Optimizing a nanobody against an Acidobacteriota OHCU decarboxylase

The target is 2-oxo-4-hydroxy-4-carboxy-5-ureidoimidazoline (OHCU) decarboxylase from an Acidobacteriota bacterium, an enzyme of uric acid breakdown; the chain shown may be one domain of it. The binder is a nanobody. Structures and outcomes alike are computed predictions, and none has been tested by experiment. Residues are numbered sequentially along each chain, not by an antibody scheme.

Target sequence: MERVRADAVSADEARALLRSCCGSSRWVDGMMAARPFVTHQGLLEAAQAAFQDFEPADWLEAFRHHPKIGDRDALRAKFADTRHLAAQEQAGVGDASNEMLAALAVENERYHQKFGYIFIVCATGLTAGQMLGMIRARQPNDPATELRTAASEQVKITALRLRGLGE

Starting design: QVQLQESGGGLVQPGGSLRLSCIASGRTSLITSMGWFRQVPGKERTFVSGIDFILKTTYYVNSVKGRFTISRDRAKNTVYLQMNSLKPEDTAVYYCAAISLLLGKEYWGQGTQVTVSS

Co-folded model of the target and the binder:
Amino acid sequence: MERVRADAVSADEARALLRSCCGSSRWVDGMMAARPFVTHQGLLEAAQAAFQDFEPADWLEAFRHHPKIGDRDALRAKFADTRHLAAQEQAGVGDASNEMLAALAVENERYHQKFGYIFIVCATGLTAGQMLGMIRARQPNDPATELRTAASEQVKITALRLRGLGE
Amino acid sequence: QVQLQESGGGLVQPGGSLRLSCIASGRTSLITSMGWFRQVPGKERTFVSGIDFILKTTYYVNSVKGRFTISRDRAKNTVYLQMNSLKPEDTAVYYCAAISLLLGKEYWGQGTQVTVSS
């Protein structure tokens, strides 16, 4: 029988753990109301239900706050703006060229200016070239399509973070 | 595990209609979206239509907009594709797919043949 870390800690600690998975206050409140989760499957079911009534503002809150909640996540998010690609070099970004990193920085800024939020991608296992291809493919999207795409990526990011909480 | 079972394919004349069904069974509570892809022999499988359960929206490739309608019966764990005004270029094997973003898994059906010819 698996244990869920968020069940085994104080309410304040559980809230902090859940916020590190998704920065939306609505999502975190929904998760806290569903606690205890009992099993990893119960945790994931609560997570999916907690997204159910999201409005655009809830997604935007998640995009803005999720990478900046933890001290290490905040550092990685900070390097993910104009300079964040360099922090990935310490995390193993070793096959990216300087030209590719410069192009990512330009595309990230263009993306942010167009849509009003940072480029959201579940980047685990992606090369810098793959990320560059993805942001370029998404730049032409209309705002509603891109919000839906970014929201889907946020759900993937949340899913990855939650896997650590089932142990 | 999730199993997907398609039905509703067949032979139809141009301008005709078909309704595809895809029943999901097994551990379906974490499915985040379902949809339809199609494949003609010798070509890659391509997206046709999808319905996202979290975002509560439907998607269509441009060539089927206005002709095809995707819908969901939540109680039966079933997704339908109503295909109207069928054209010969709609001839393909149609595959149902389901995605669980929270499990990081995708599931595929076996496919059902749709043939549009005189």

In the starting model, all three binder loops meet a largely helical surface of the target. In CDR1, Ser29 hydrogen-bonds to target Glu45, Leu30 lies against target Leu44 and Glu45, and the backbone of Ile31 hydrogen-bonds to target Gln48. In CDR2, Ile54 covers target Gln48, Phe51, Trp59 and Val155, while Leu55 rests on target Trp59 and Arg148. Lys56 hydrogen-bonds to the backbone of target Gln52, and Thr57 and Tyr59 both meet target Arg148. In CDR3, Leu101 touches target Val155 and Lys156, Leu102 reaches target Gln48, Val155 and Ala159, and Leu103 sits on target Leu44. Each round below changes the current lead, which at first is this design.

1. Round 1 makes two changes, Leu30 to Phe in CDR1 and Leu103 to Ile in CDR3. Predicted affinity is far lower, and the starting design stays the lead. Both leucines meet target Leu44 in the lead. With the changes, the model no longer places either residue confidently, so there are no new contacts to explain the drop, and the two changes cannot be separated.

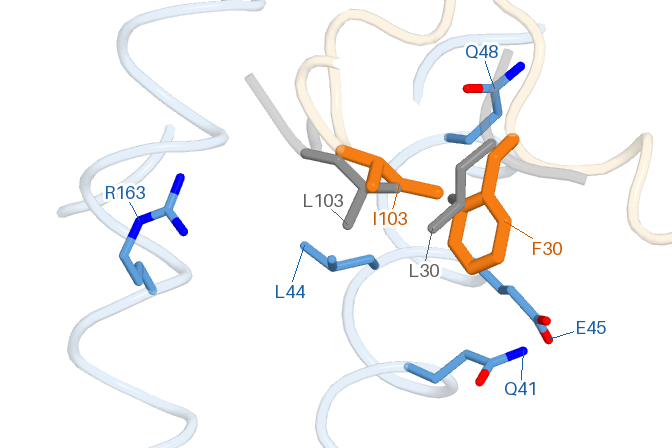
Close-up of binder Leu30 to Phe and Leu103 to Ile, with old side chains in gray, new ones in orange, and target Gln41, Leu44, Glu45, Gln48 and Arg163 in blue. Each close-up shows one of several predicted models, with close polar atoms joined by dashes; the discussion ignores those that don't recur across predictions.

2. Round 2 changes Leu55 to Met in CDR2. The result is a better predicted binder, and Met55 is carried forward. Leu55 lies on target Trp59 and Arg148; Met55 keeps both and adds target Ala151. Elsewhere, Leu30 gains target Gln48 and Leu101 gains target Ser152, though Ile54 loses Phe51 and Val155. The longer, flexible methionine probably helps by reaching further over this surface.

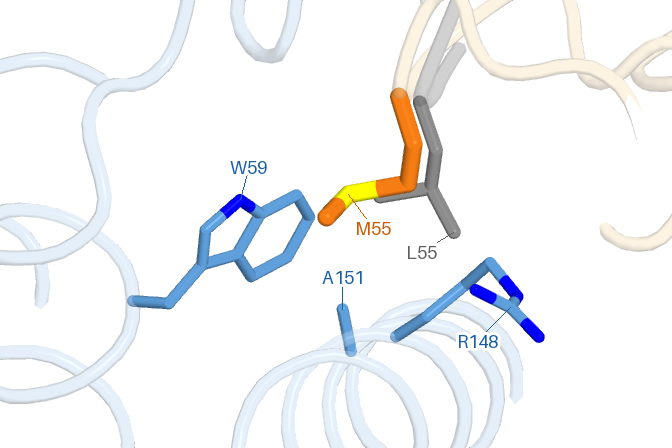
Close-up of binder Leu55 to Met with target Trp59, Arg148 and Ala151.

3. Round 3 pairs Lys56 to Arg in CDR2 with Leu102 to Phe in CDR3. The modelled interface improves, and both changes join the current lead. Lys56 forms a salt bridge with target Asp53, whereas Arg56 makes only slight contact with target Gln52. Phe102 keeps its predecessor's contacts with target Ala47, Gln48, Val155 and Ala159 and adds Leu44 and Leu162. The larger aromatic ring plausibly accounts for the gain, since position 56 loses its charge pairing, but this round does not isolate it.

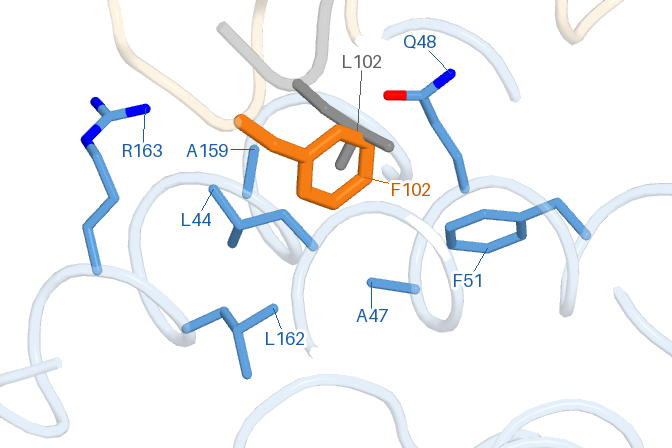
Close-up of binder Leu102 to Phe with target Leu44, Ala47, Gln48, Phe51, Ala159, Leu162 and Arg163.

4. Round 4 changes Ile54 to Leu in CDR2. This is a poorer predicted binder, and Ile54 stays. Ile54 sits against target Phe51 and Val155; Leu54 keeps Val155 and picks up Gln48 but loses Phe51. Ser29 also loses its packing against target Glu45. The two side chains are equally greasy and similar in size, so the difference may lie in how they branch.

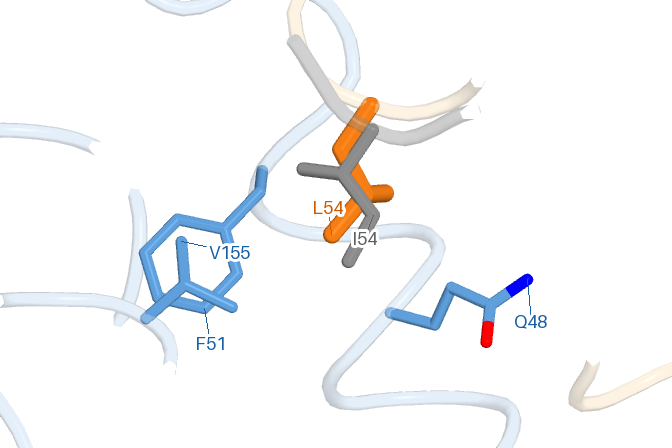
Close-up of binder Ile54 to Leu with target Gln48, Phe51 and Val155.

5. Round 5 combines Thr32 to Arg in CDR1 with Ile54 to Val in CDR2. The modelled interface deteriorates badly, and the current lead is unchanged. Before the changes, Thr32 touches target Gln48 and Ile54 covers target Phe51 and Val155. Afterwards neither residue has a reliable predicted position. Arginine is much larger than threonine and charged, while valine is only slightly smaller than isoleucine, but the model does not show which change does the damage.

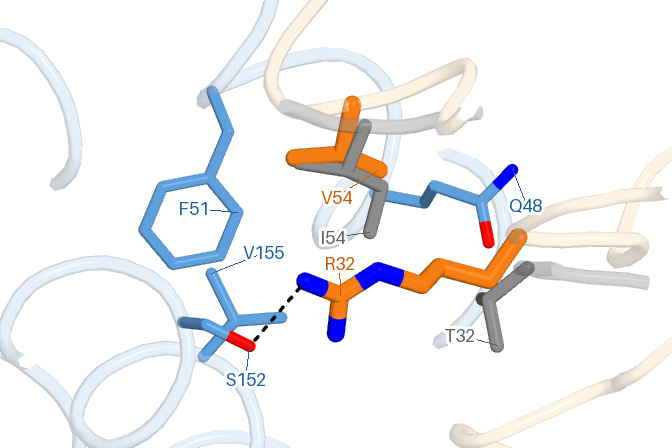
Close-up of binder Ile54 to Val and Thr32 to Arg with target Gln48, Phe51, Ser152 and Val155.

6. Round 6 changes Gly104 to Leu in CDR3. Predicted affinity is lower, so Gly104 remains. Glycine only grazes target Arg163, whereas Leu104 lies firmly against it. Ile31 also gains a backbone hydrogen bond to target Gln48. In exchange, Ser29 loses its hydrogen bond to target Gln41, Thr32 its contact with Gln48, and Met55 its contact with Ser152. The added bulk may cost more across the interface than it earns locally.

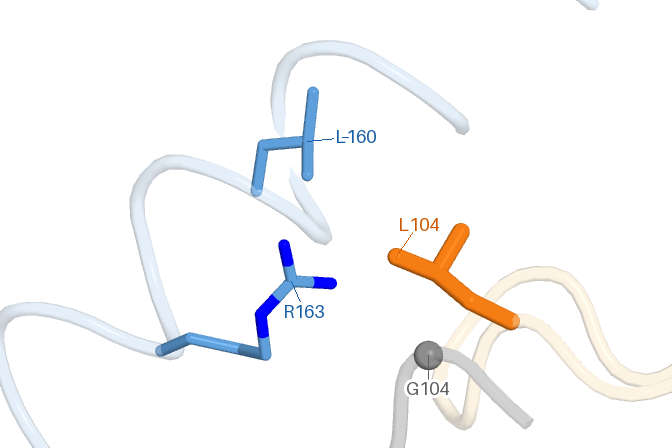
Close-up of binder Gly104 to Leu with target Leu160 and Arg163.

7. Round 7 makes two changes, Thr57 to Arg in CDR2 and Leu101 to Lys in CDR3. The pair is a far poorer predicted binder, and neither is kept. Arg57 packs against target Arg148, bringing two positive charges together. Lys101 hydrogen-bonds to target Ser152 and touches Val155, but it still lies against target Lys156, another positive residue. Thr32, Met55 and Leu103 lose contacts with target Gln48, Ser152 and Leu44. Repulsion between like charges is a likely contributor, though the two changes are not separated.

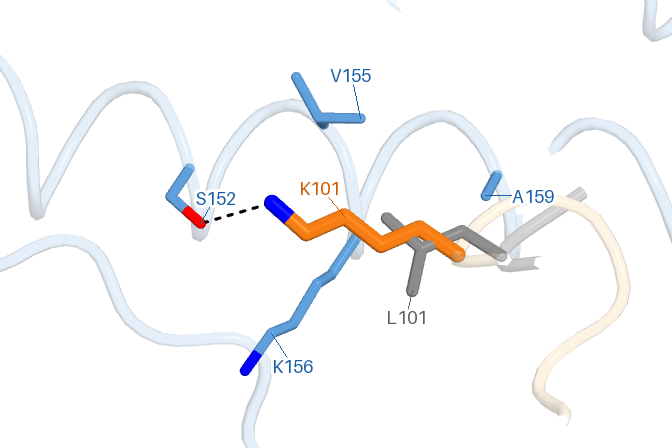
Close-up of binder Leu101 to Lys with target Ser152, Val155, Lys156 and Ala159.

8. Round 8 joins Leu30 to Ala in CDR1 with Leu101 to Tyr in CDR3. Predicted affinity falls sharply, and the current lead stands. Ala30 keeps target Glu45 and gains a backbone hydrogen bond to Gln48, but loses Gln41 and Leu44. Tyr101 meets target Val155 but gives up Lys156 and a backbone hydrogen bond to Arg163. Arg27 gains a salt bridge with target Glu45, while Ser29 loses its contacts with Gln41 and Glu45. The small alanine probably leaves target Leu44 uncovered; how much Tyr101 contributes is unclear.

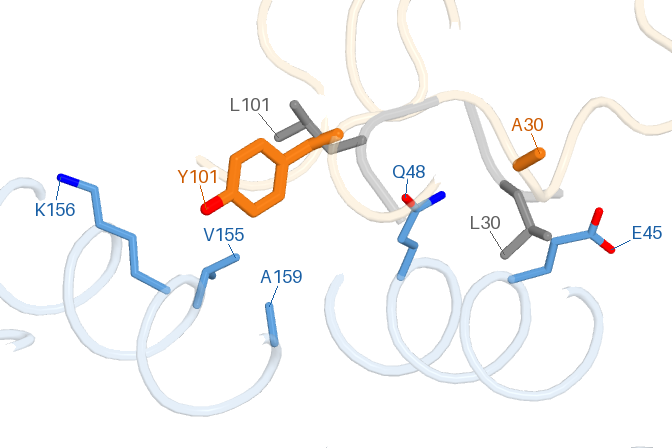
Close-up of binder Leu101 to Tyr and Leu30 to Ala, the old binder laid onto the new pose, with target Glu45, Gln48, Val155, Lys156 and Ala159.

9. Round 9 changes Phe102 to Tyr in CDR3. The modelled interface is much poorer, and Phe102 stays. Tyr102 still touches target Leu44, Gln48, Ala159 and Leu162 but loses Ala47 and Val155, and Leu103 loses Leu44. Tyrosine is essentially phenylalanine with a hydroxyl group, so the likely problem is a polar group in a mostly greasy pocket.

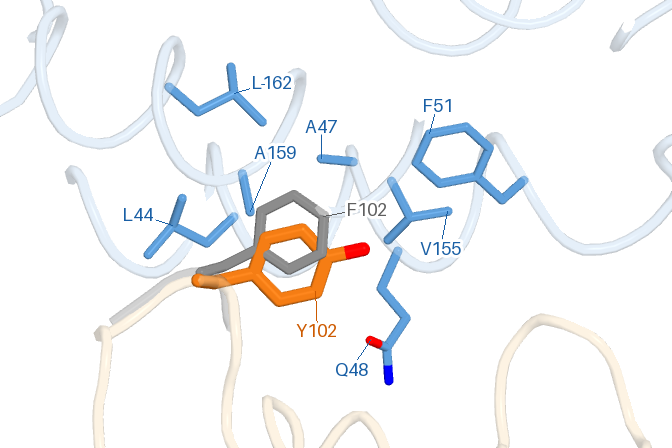
Close-up of binder Phe102 to Tyr with target Leu44, Ala47, Gln48, Phe51, Val155, Ala159 and Leu162.

10. Round 10 changes Met55 to Leu in CDR2, restoring the starting residue, and Leu101 to Val in CDR3. Together they give a better predicted binder, and both are carried forward. Leu55 keeps target Trp59 and Ser152 but drops Arg148 and Ala151. Val101 keeps target Lys156 and adds Val155, losing a backbone hydrogen bond to Arg163. Ile31 gains a backbone hydrogen bond to target Gln48, while Ser29 loses hydrogen bonds to Gln41 and Gln48. Compact valine may suit the patch around target Val155, but the credit cannot be divided.

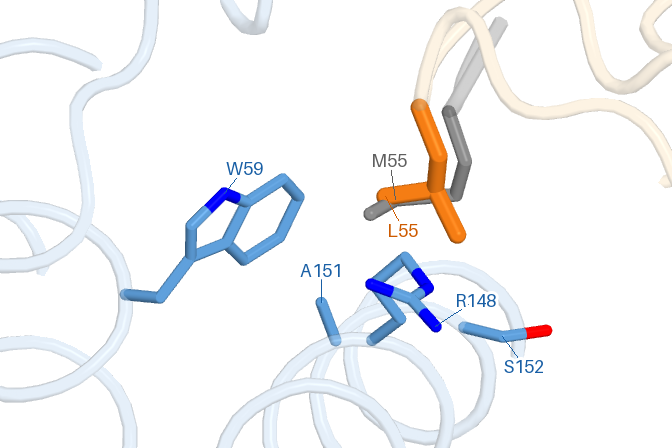
Close-up of binder Met55 to Leu with target Trp59, Arg148, Ala151 and Ser152.

11. Round 11 changes Val101 to Trp in CDR3. Predicted affinity is lower, and Val101 remains in the lead. Trp101 still lies on target Lys156 and gains a backbone hydrogen bond to Arg163, yet it loses Val155. The large ring system is probably too bulky to settle where valine does.

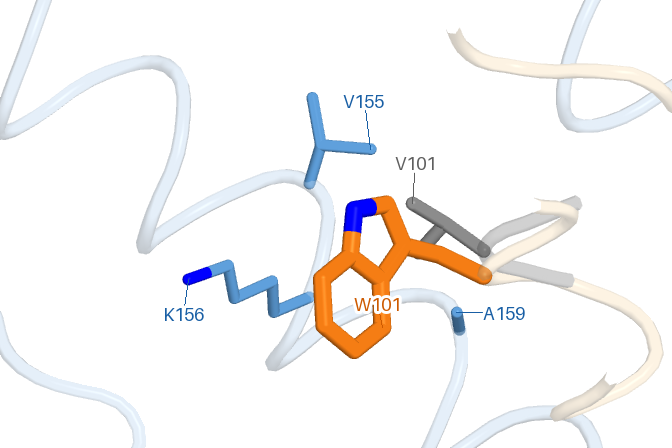
Close-up of binder Val101 to Trp with target Val155, Lys156 and Ala159.

12. Round 12 pairs Ser29 to Tyr in CDR1 with Thr57 to Gln in CDR2. This is a far poorer predicted binder, and both original residues stay. Tyr29 swaps the hydrogen bond to target Glu45 for one to Gln41 and packs against both, while Arg27 loses its own hydrogen bond to Gln41. Gln57 still meets target Arg148, as Thr57 does. Crowding by the larger Tyr29 is a possible cause, but the contacts do not account for so large a drop.

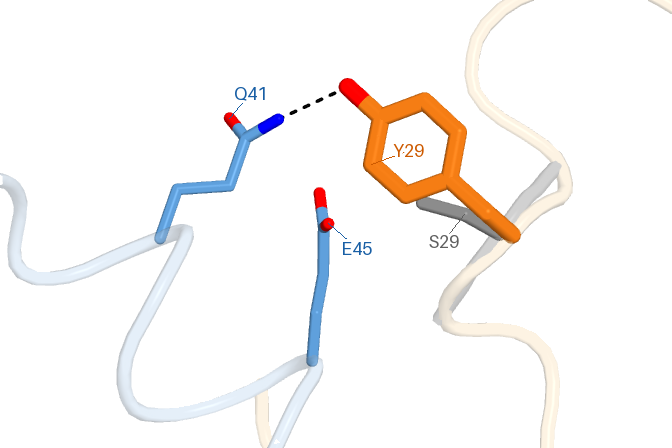
Close-up of binder Ser29 to Tyr with target Gln41 and Glu45.

13. Round 13 combines Ile54 to Leu in CDR2 with Phe102 to Leu in CDR3. The modelled interface deteriorates greatly, and the current lead holds. Leu54 keeps target Phe51 and Val155 but loses Gln48. Leu102 keeps Leu44, Ala47, Gln48 and Ala159 but no longer reaches Phe51, Val155 or Leu162. The smaller side chain at 102 probably fills less of the greasy pocket, although this pairing does not measure its share.

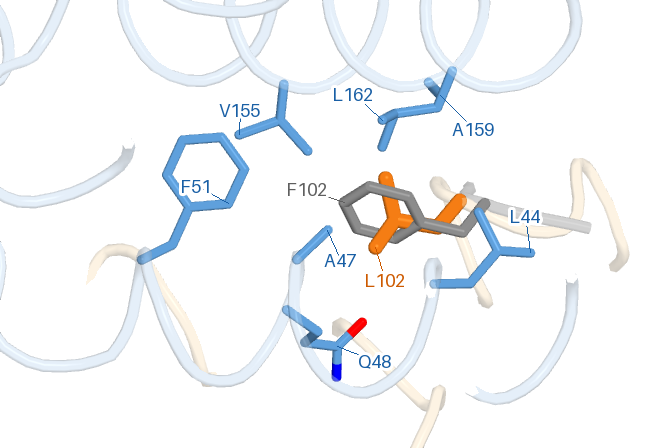
Close-up of binder Phe102 to Leu with target Leu44, Ala47, Gln48, Phe51, Val155, Ala159 and Leu162.

14. Round 14 makes two changes, Ile31 to Leu in CDR1 and Leu55 to Tyr in CDR2. Predicted affinity is lower, and neither is adopted. Leu31 keeps the backbone hydrogen bond to target Gln48. Tyr55 stays on target Trp59 and exchanges Ser152 for Arg148 and Ala151. Arg27 loses its hydrogen bond to Gln41, and Ser29 its packing on Glu45. Met55 also touched Arg148 and Ala151 in an earlier lead, so the contacts at 55 do not explain the decline.

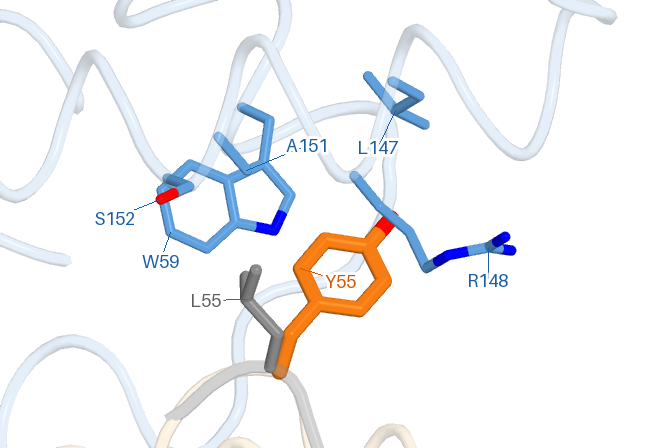
Close-up of binder Leu55 to Tyr with target Trp59, Leu147, Arg148, Ala151 and Ser152.

15. Round 15 joins Ile54 to Leu in CDR2 with Val101 to Leu in CDR3. The pair is a poorer predicted binder, and the lead is unchanged. Leu54 keeps every target contact of Ile54, and Leu101 keeps those of Val101 while adding a backbone hydrogen bond to target Arg163. The only listed loss is Thr57's contact with target Arg148. The contacts leave most of this result unexplained.

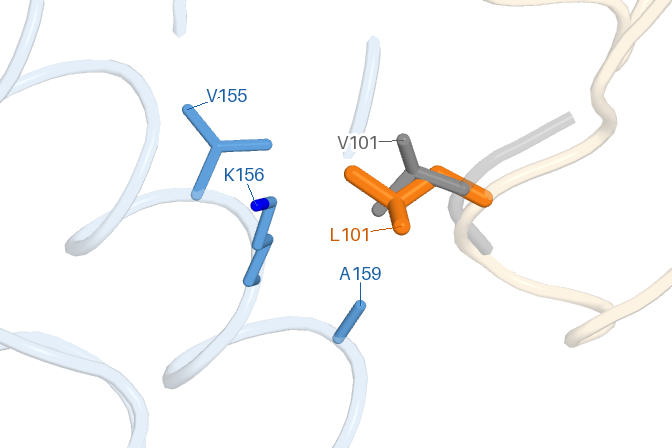
Close-up of binder Val101 to Leu with target Val155, Lys156 and Ala159.

16. Round 16 changes Phe102 to Leu in CDR3, this time alone. The modelled interface deteriorates, and Phe102 is retained. Leu102 again keeps target Leu44, Ala47, Gln48 and Ala159 while losing Phe51, Val155 and Leu162. With no other change present, the drop supports the inference that the larger ring at 102 matters in itself.

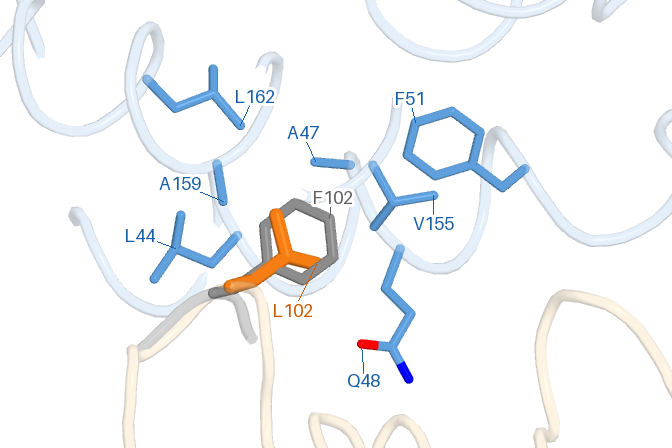
Close-up of binder Phe102 to Leu with target Leu44, Ala47, Gln48, Phe51, Val155, Ala159 and Leu162.

17. Round 17 changes Leu30 to Arg in CDR1. Predicted affinity is lower, and Leu30 stays. Arg30 forms a salt bridge with target Glu45 and a hydrogen bond to Gln41, but loses Leu44. Ser29 gives up its hydrogen bond to and packing on Glu45, and Arg27 its hydrogen bond to Gln41. The new polar contacts seem largely to replace existing ones, at the cost of greasy contact with Leu44.

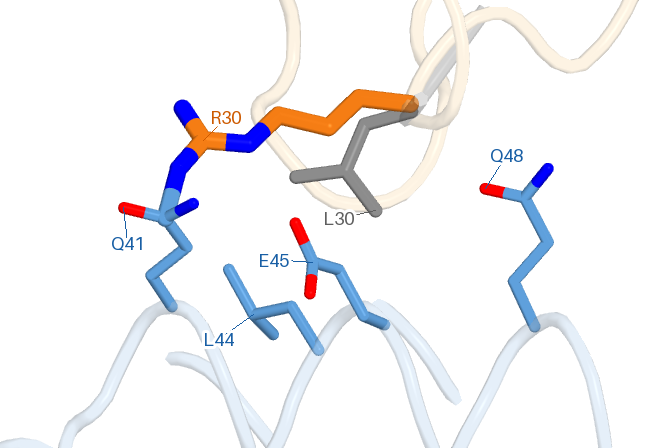
Close-up of binder Leu30 to Arg with target Gln41, Leu44, Glu45 and Gln48.

The overall best is the lead set in round 10. It differs from the starting design by Lys56 to Arg, Leu101 to Val and Leu102 to Phe, and it is a far better predicted binder than the start, with a confidently modelled interface.

Final design: QVQLQESGGGLVQPGGSLRLSCIASGRTSLITSMGWFRQVPGKERTFVSGIDFILRTTYYVNSVKGRFTISRDRAKNTVYLQMNSLKPEDTAVYYCAAISVFLGKEYWGQGTQVTVSS

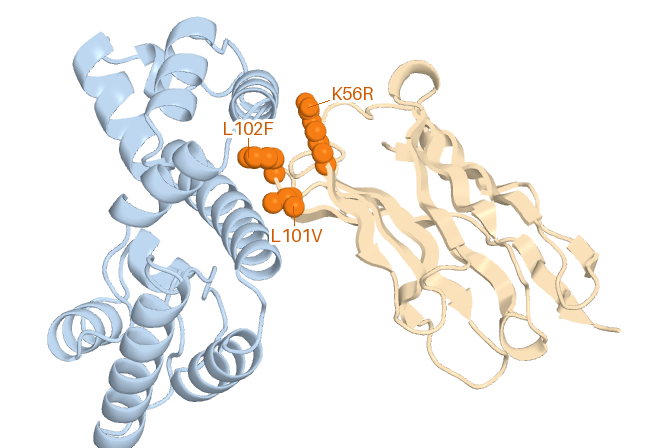
The whole final complex, with the target in pale blue, the binder in pale orange, and side chains that differ from the start as orange spheres.

What this target wants from a binder, as far as the predictions show, is a greasy core with modest polar contacts at its edge. Binder position 102 is the clearest anchor: the predictions favor Phe, which fills the pocket formed by target Leu44, Ala47, Phe51, Val155, Ala159 and Leu162. Leu is poorer there and Tyr much poorer, each when tested alone. Position 54 favors Ile against target Gln48, Phe51 and Val155; Leu is poorer alone, while Val is tested only alongside another change.

Position 30 favors Leu over target Leu44 and Glu45. Arg is poorer alone, and Phe and Ala fail only in pairs. Position 101 appears to prefer compact, greasy Val beside target Val155 and Lys156. Trp is poorer alone, but the evidence against Leu, Lys and Tyr comes from paired changes. Position 55 accepts Leu or Met against target Trp59, with Tyr doubtful.

At the edge, the predictions favor keeping Ser29 near target Glu45, Thr57 beside target Arg148 and Gly104 near target Arg163, though only the glycine is tested alone. The main things to avoid are polar groups in the pocket around 102, added bulk at 101 or 104, and, more tentatively, positive charge facing target Arg148 or Lys156. A new hydrogen bond or salt bridge is not enough if it costs greasy contact or displaces neighbors.